Mutating a nanobody against a PaaX-like repressor domain

Our target is the transcriptional repressor PaaX-like central Cas2-like domain-containing protein from Candidatus Doudnabacteria.

Target sequence: MPKAAKWDGRWWAVLADIPVKDRVWADQFRVKVKTLGFYPLQRTVWFYPFDPRDEIDFVAEFYHVYRFVTVIRVDKLNENDRQTLQKYFRDQKII

Starting nanobody, numbered sequentially along the chain: QVQLVETGGGLVQTGGSLRLSCKASGRTSSIFAMGWFRQAPGKERDFVAKIIWRSGRTTYADSVKGRFTISRDNASNMVYLLMNNLKPEDTAVYYCAASVTIRLGRYSPENYDYWGQGTQVTVSS

Backbone model:
Amino acid sequence: MPKAAKWDGRWWAVLADIPVKDRVWADQFRVKVKTLGFYPLQRTVWFYPFDPRDEIDFVAEFYHVYRFVTVIRVDKLNENDRQTLQKYFRDQKII
Amino acid sequence: QVQLVETGGGLVQTGGSLRLSCKASGRTSSIFAMGWFRQAPGKERDFVAKIIWRSGRTTYADSVKGRFTISRDNASNMVYLLMNNLKPEDTAVYYCAASVTIRLGRYSPENYDYWGQGTQVTVSS
């Protein structure tokens, strides 16, 4: 059994726009997302090459921010972002 | 804080079926995922299947896909592995495992925090 699934060339993005009044939870959520290995393409947008919905749902609930968090599948990115993400995840040996 | 006990192992003929059960006890509300691993003599512990506790979403090793089915009963804290069309290469000690720590994109044993003692499955030719 391979340790990593075969990558299908698509991305998953986690979007989280958490209100300032929830900043403590937001900071904890962001630290956890980064620790999980997501790439922070923007302050409120993180990318991963495989389906993270179960993991993100659990983390968002744990940190009480589930209503501000959305996970989407991304079929296409501009070339600069695509190259940046591919390099990062290949260097991490995830793809 | 989580204890896992496997049952249902035994001797079965090639082509036969067997169902393994795993009872989780203790602080089971923290479980994120449950899985099955197996270890043949002289080999490393290999991933077989996992199930995400809340969603029921399943993942299988390629070698067992289509033959094995993982399922769970959240009310009884049970996880099952139904093994059909068994082959001699499925012979191994099967371990139930539980994760309370979230880890992405990994199917290796280090992604699991608690382990059962194992149950022997022997598939005769």
């Amino acid at each position: 059994m391979p340790k990593a699934a075969k990558w299908d060339g698509r991305w998953w993005a986690v979007l989280a726009d958490i209100p300032v009044k929830d900043r403590v939870w937001a900071d904890q959520f962001r630290v956890k997302v980064k620790t999980l290995g997501f790439y922070p393409l923007q302050r409120t947008v993180w990318f991963y090459p495989f389906d993270p919905r179960d993991e993100i749902d659990f983390v968002a609930e744990f940190y009480h921010v589930y209503r501000f968090v959305t996970v989407i599948r991304v079929d296409k990115l501009n070339e600069n972002d695509r190259q940046t993400l591919q390099k990062y995840f290949r260097d991490q040996k995830i793809i | 804080q989580v204890q896992l006990v496997e049952t249902g192992g035994g001797l079965v003929q090639t082509g036969g079926s067997l169902r393994l059960s795993c009872k989780a006890s203790g602080r089971t509300s923290s479980i994120f995922a449950m899985g099955w691993f197996r270890q043949a003599p002289g080999k490393e512990r290999d991933f077989v299947a996992k199930i995400i506790w809340r969603s029921g979403r399943t993942t299988y090793a390629d070698s067992v896909k289509g033959r094995f089915t993982i399922s769970r009963d959240n009310a009884s804290n049970m996880v099952y592995l139904l093994m059909n069309n068994l082959k001699p290469e499925d012979t191994a000690v099967y371990y139930c495992a539980a994760s309370v720590t979230i880890r992405l994109g990994r199917y290796s044993p280090e992604n699991y925090d608690y382990w059962g003692q194992g149950t022997q499955v022997t598939v005769s030719s």

Every structure and outcome we discuss is a computed prediction, plausible but unchecked by experiment.

We begin with I52P/L104M, whose predicted binding surpasses that of the starting nanobody. In CDR2, proline rests against target D54 just as isoleucine does. In CDR3, methionine takes over leucine's place among target L36, F38, Y48, P52 and E55, a largely hydrophobic patch that its flexible chain may fit more comfortably. Binder R57 also picks up contact with target R53 and a salt bridge to target D57. We can't divide the credit, and both mutations go forward.

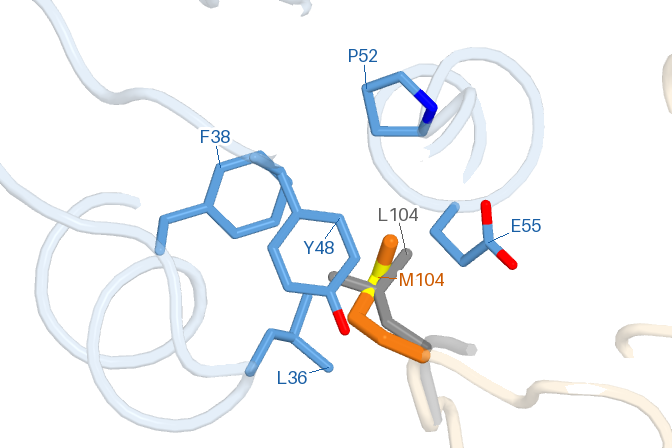
L104M beside target L36, F38, Y48, P52 and E55, with the old side chain gray, the new one orange and the target's residues blue. The close-ups each come from a single predicted structure, whose polar contacts are dashed; the text goes by what most predictions agree on, which may be fewer bonds.

The verdict on I31L/R54H/S55A is reduced binding in the model, compared with the best design so far. In CDR2, histidine 54 lies against target F58 but gives up arginine's salt bridge to target E61, and alanine 55 lacks the hydroxyl for serine's hydrogen bond to target D54. In CDR1, position 31 loses its faint touch on target F58. Binder R57 also packs less against target D54. Together, these losses may loosen the hold on an acidic surface.

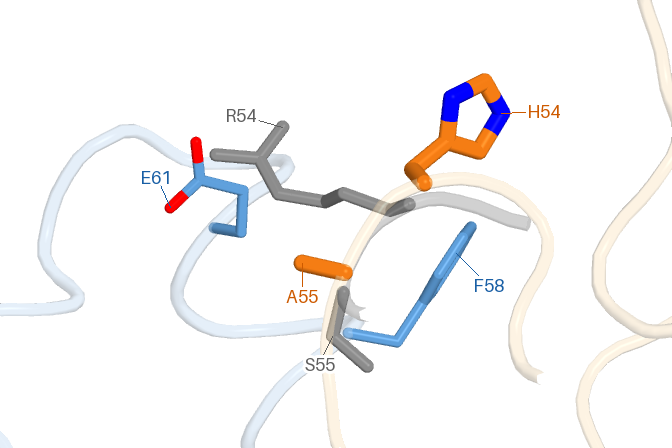
R54H and S55A near target F58 and E61, with the old binder overlaid on the new pose.

What I31V/F32M/P52R does to predicted binding is reduce it sharply. The model cannot place this variant reliably, so we have only the old contacts to reason from. Binder I31 is marginal, but F32, also in CDR1, lies across target D54, E55 and F58. Methionine removes that broad ring, while a long arginine at 52 may crowd target D54 despite its complementary charge.

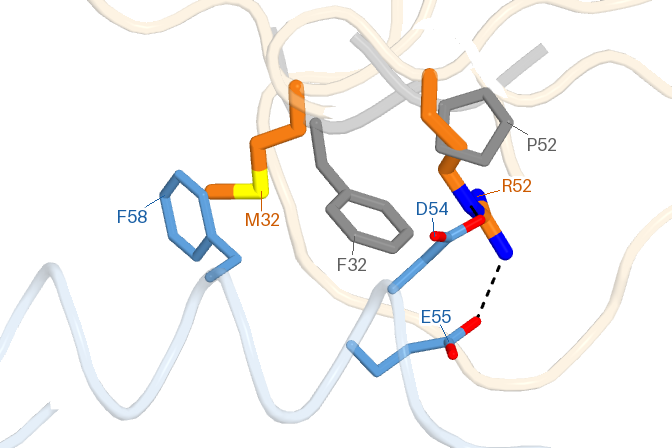
P52R and F32M with target D54, E55 and F58.

Scored against the target, P52I/I102V/R106G gives a predicted gain in affinity. Position 52 returns to isoleucine, still against target D54. In CDR3, valine 102 keeps target E55 and F58, trades L36 for V59, and adds a backbone hydrogen bond to target K32. Perhaps the smaller side chain lets the loop settle closer. The pose shifts, and some contacts go: glycine 106 drops arginine's packing on target F50, binder R54 packs less on target E61, and binder R57 leaves its packing on target R53 and its bridge to target D57. We keep all three mutations.

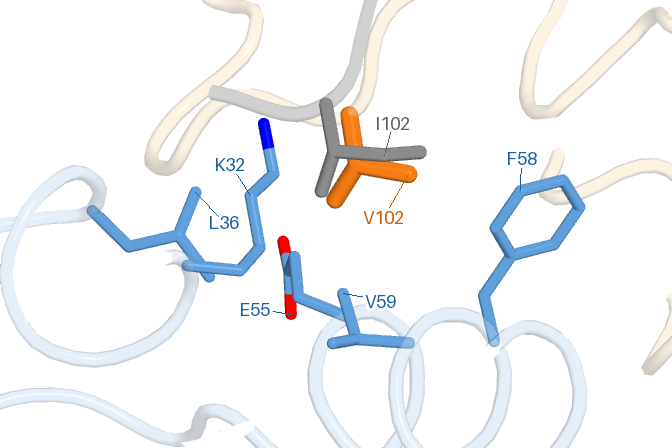
I102V among target K32, L36, E55, F58 and V59.

Predicted binding by R57Y/M104W/Y107V falls far behind that of the best design so far, and no dependable pose emerges. Tyrosine 57 cannot make arginine's salt bridge to target D54, and tryptophan may be too bulky for the patch that holds binder M104. Valine also replaces Y107, a CDR3 residue that only brushes target K3 and A4. Any of these could contribute.

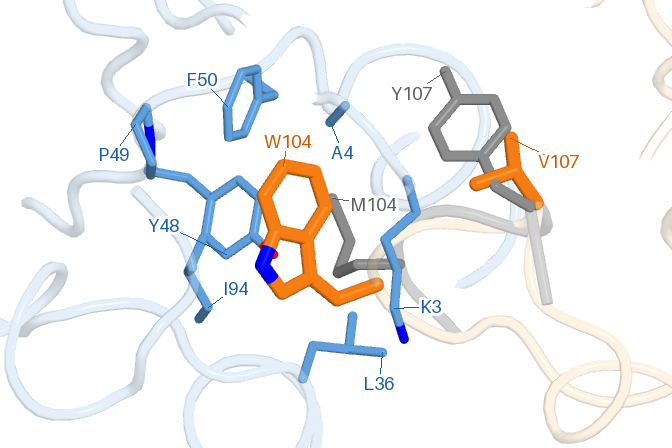
M104W and Y107V overlaid on the earlier pose, near target K3, A4, L36, Y48, P49, F50 and I94.

For I52H/M104R, the predicted verdict is greatly reduced binding, again without a trustworthy structure. Histidine puts a polar ring where isoleucine meets target D54. Arginine brings a charge among target L36, F38 and Y48, and the cost of burying it plausibly outweighs any attraction to target E55.

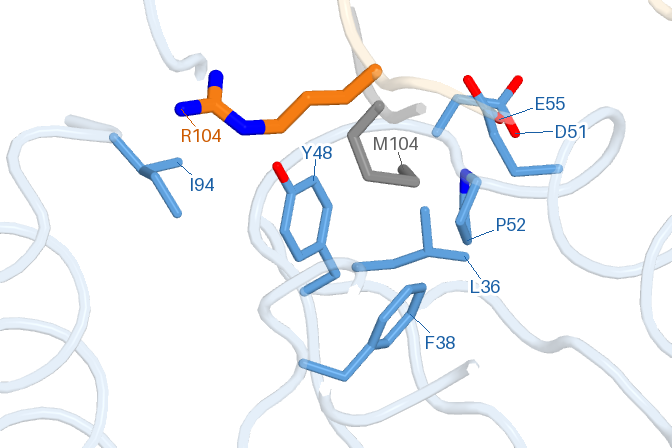
M104R with target L36, F38, Y48, D51, P52, E55 and I94.

What F32N/S55R/Y107F does to modelled binding is cut it severely, leaving the pose uncertain. Asparagine is too small to cover target D54, E55 and F58 as phenylalanine does. Arginine 55 replaces a compact hydrogen-bond donor to target D54 with a much longer one, while position 107 loses just a hydroxyl. I suspect the missing ring at 32, though this design doesn't isolate it.

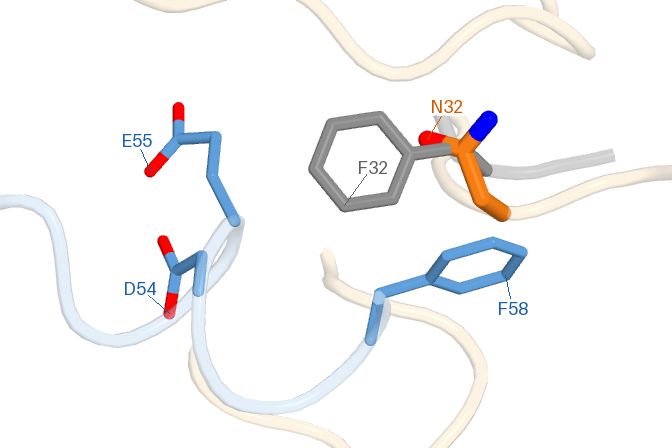
F32N beside target D54, E55 and F58.

Variant V102Y/Y107P shows a large loss in predicted affinity, and the model finds no convincing way to dock it. Binder V102 sits against target E55, F58 and V59 with its backbone bonded to target K32, so a tyrosine there could push the loop away. Proline 107 replaces a side chain that grazes target K3 and A4, and it may also distort CDR3.

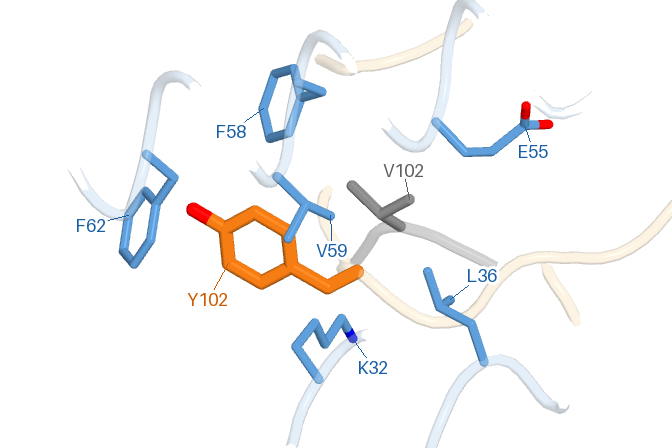
V102Y overlaid on the earlier pose, among target K32, L36, E55, F58, V59 and F62.

Binding by S55H/V102H/M104K is predicted to trail the best design so far by a wide margin, with no reliable complex to inspect. Histidines replace both the serine bonded to target D54 and the valine against target F58 and V59. Lysine resembles methionine in shape, but it carries a charge toward target L36, F38 and Y48. Polar groups probably suit those two CDR3 sites poorly.

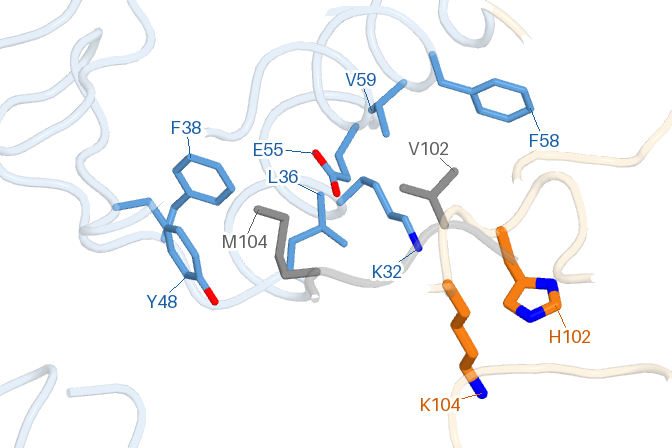
M104K and V102H overlaid on the earlier pose, with target K32, L36, F38, Y48, E55, F58 and V59.

The computed verdict on R57L is reduced binding. Arginine, in CDR2, forms a salt bridge with target D54, whereas leucine hardly reaches it. Because this is a single mutation, we can draw a firmer inference: the bridge seems worth more than any relief from removing a positive charge near target R53.

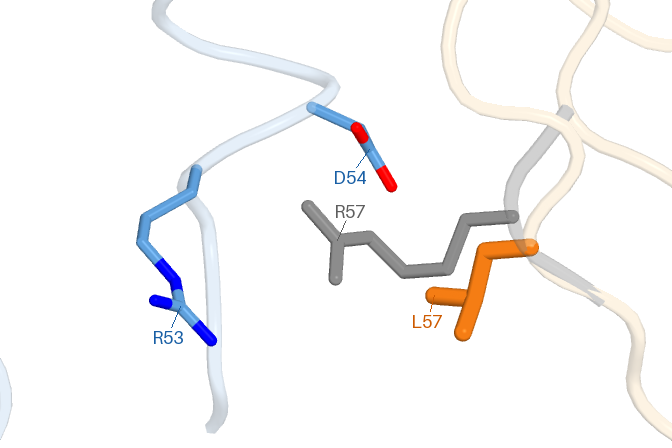
R57L beside target R53 and D54.

What S55T does to predicted binding is essentially nothing. Threonine keeps a hydroxyl but only skims target D54, without serine's hydrogen bond, and the salt bridge from binder R54 to target E61 disappears too. Apparently neither interaction is essential in this setting. We stay with serine for now.

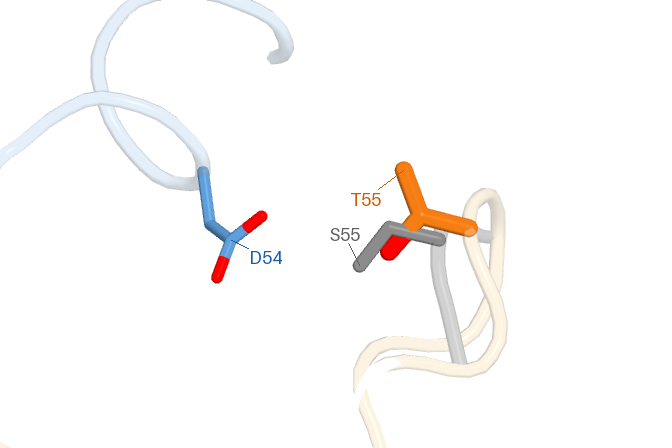
S55T next to target D54.

Variant S30T/S55T/T101I, scored against the target, yields a gain in computed affinity. Threonine 55 again gives up the hydrogen bond to target D54. Position 30 in CDR1 grazes target F58, and position 101 in CDR3 grazes target K32, both before and after. Since S55T alone is neutral, the benefit presumably involves one or both of the others, but the contacts don't explain it. All three carry forward.

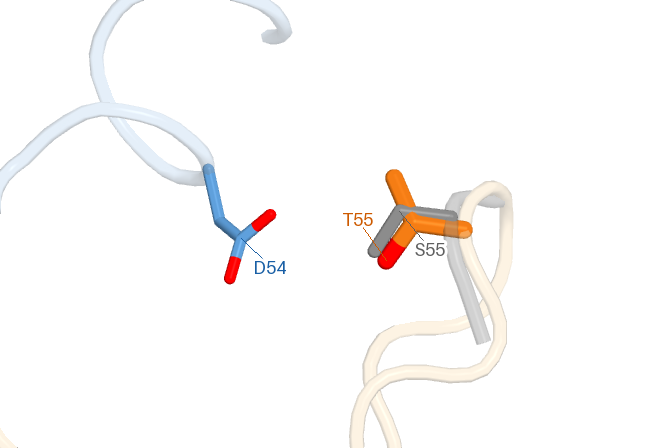
S55T and its target neighbor D54.

Predicted binding by I101L/V102I trails that of the best design so far. Leucine 101 loses the light touch on target K32. Isoleucine 102 exchanges target V59 for L36 and gives up the backbone hydrogen bond to target K32, reversing what we saw when valine came in. Binder Y107 also slips off target A4. This supports a preference for valine at 102, although position 101 may share the blame.

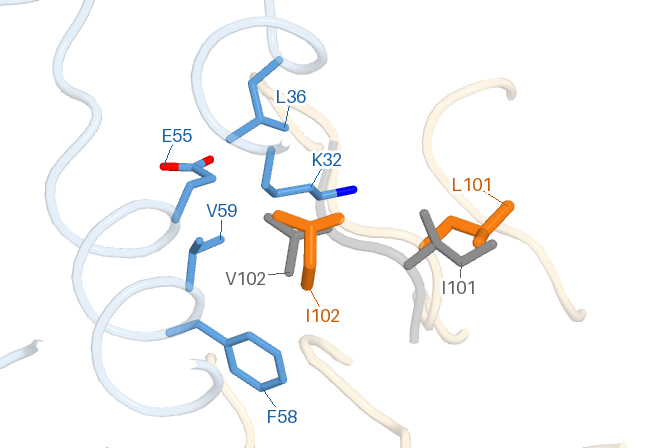
V102I and I101L with target K32, L36, E55, F58 and V59.

The verdict on S108R is improved binding, as modelled. Neither serine nor arginine at this CDR3 position makes lasting contact with the target. The differences appear at the target's N-terminus: binder T59 and framework residue D62 now pack against target P2, and binder Y107 moves from target A4 to A5. The effect is probably indirect, perhaps through the shape of the loop. We keep the arginine.

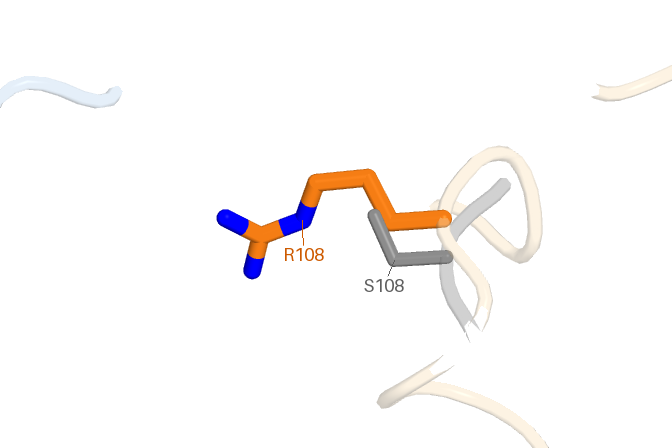
S108R, with no target residue close enough to draw.

What F32Y/R103G/Y107L does to expected binding is lower it greatly. Tyrosine 32 retains phenylalanine's contacts and adds a hydrogen bond to the backbone of target E55, and binder G105 gains a backbone hydrogen bond to that residue too. Position 103 in CDR3 remains only lightly in touch with target L36 and E55. But leucine 107 abandons tyrosine's packing on target M1, P2 and A5, and binder T59 and D62 lose target P2. The new hydrogen bonds apparently can't make up for that, and glycine 103 may also loosen the loop.

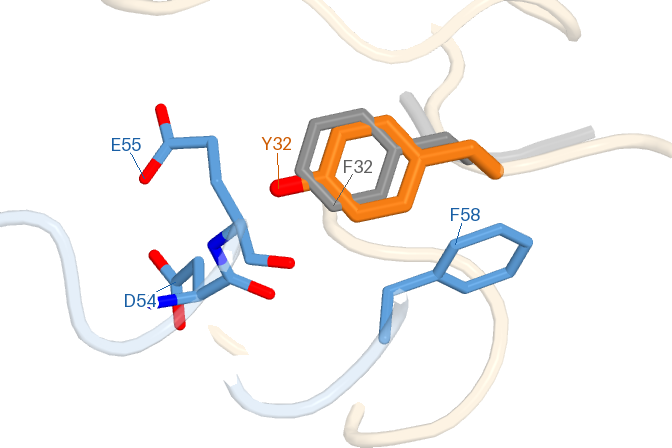
F32Y against target D54, E55 and F58.

Variant F32R/Y107M suffers a steep loss in predicted affinity, and its placement is unresolved. Arginine might seem a good partner for target D54 and E55, but it replaces the ring that covers them and target F58. Methionine likewise removes the ring against target M1, P2 and A5. Flexible chains may be poor substitutes for these flat surfaces.

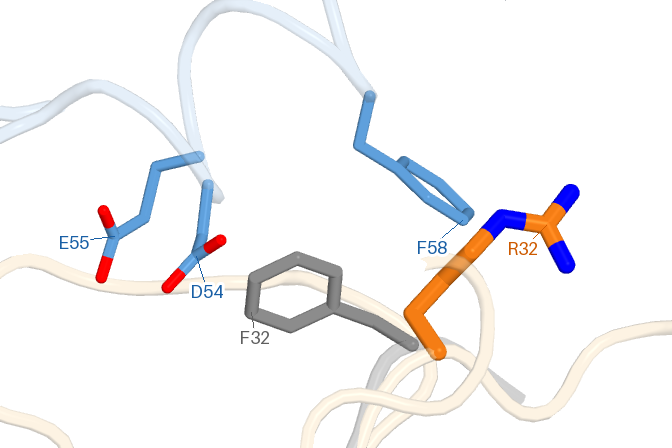
F32R overlaid on the earlier pose, beside target D54, E55 and F58.

The best design overall is therefore the one completed by S108R. It carries S30T/S55T/T101I/I102V/L104M/R106G/S108R, has a confidently modelled interface, and is predicted to bind far better than the starting nanobody.

Final sequence: QVQLVETGGGLVQTGGSLRLSCKASGRTSTIFAMGWFRQAPGKERDFVAKIIWRTGRTTYADSVKGRFTISRDNASNMVYLLMNNLKPEDTAVYYCAASVIVRMGGYRPENYDYWGQGTQVTVSS

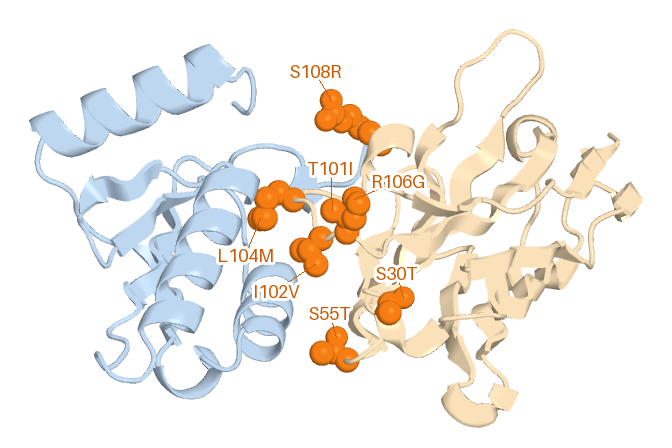
The whole final complex, with the target pale blue, the binder pale orange and side chains that differ from the start as orange spheres.

So what does this target want from a binder? The predictions favor a flexible, uncharged side chain at binder 104, such as methionine, against target L36, F38, Y48 and P52. They favor a compact valine at 102, against target E55, F58 and V59, with its backbone bonded to target K32. Phenylalanine at 32 covers target D54, E55 and F58, while isoleucine at 52 and a positive charge at 57 meet target D54. At the target's N-terminus, the favored arrangement has binder Y107 on M1, P2 and A5, binder F47, T59 and D62 around P2, and binder D62 bonded to the backbone of K3. Arginine at 108 seems to help from outside the interface.

The predictions argue against removing the arginine at 57, putting charge or a large ring at 104, enlarging 102, and replacing F32 or Y107. Only the first of these warnings rests on a single mutation; the others come from combinations, so we should hold them more loosely.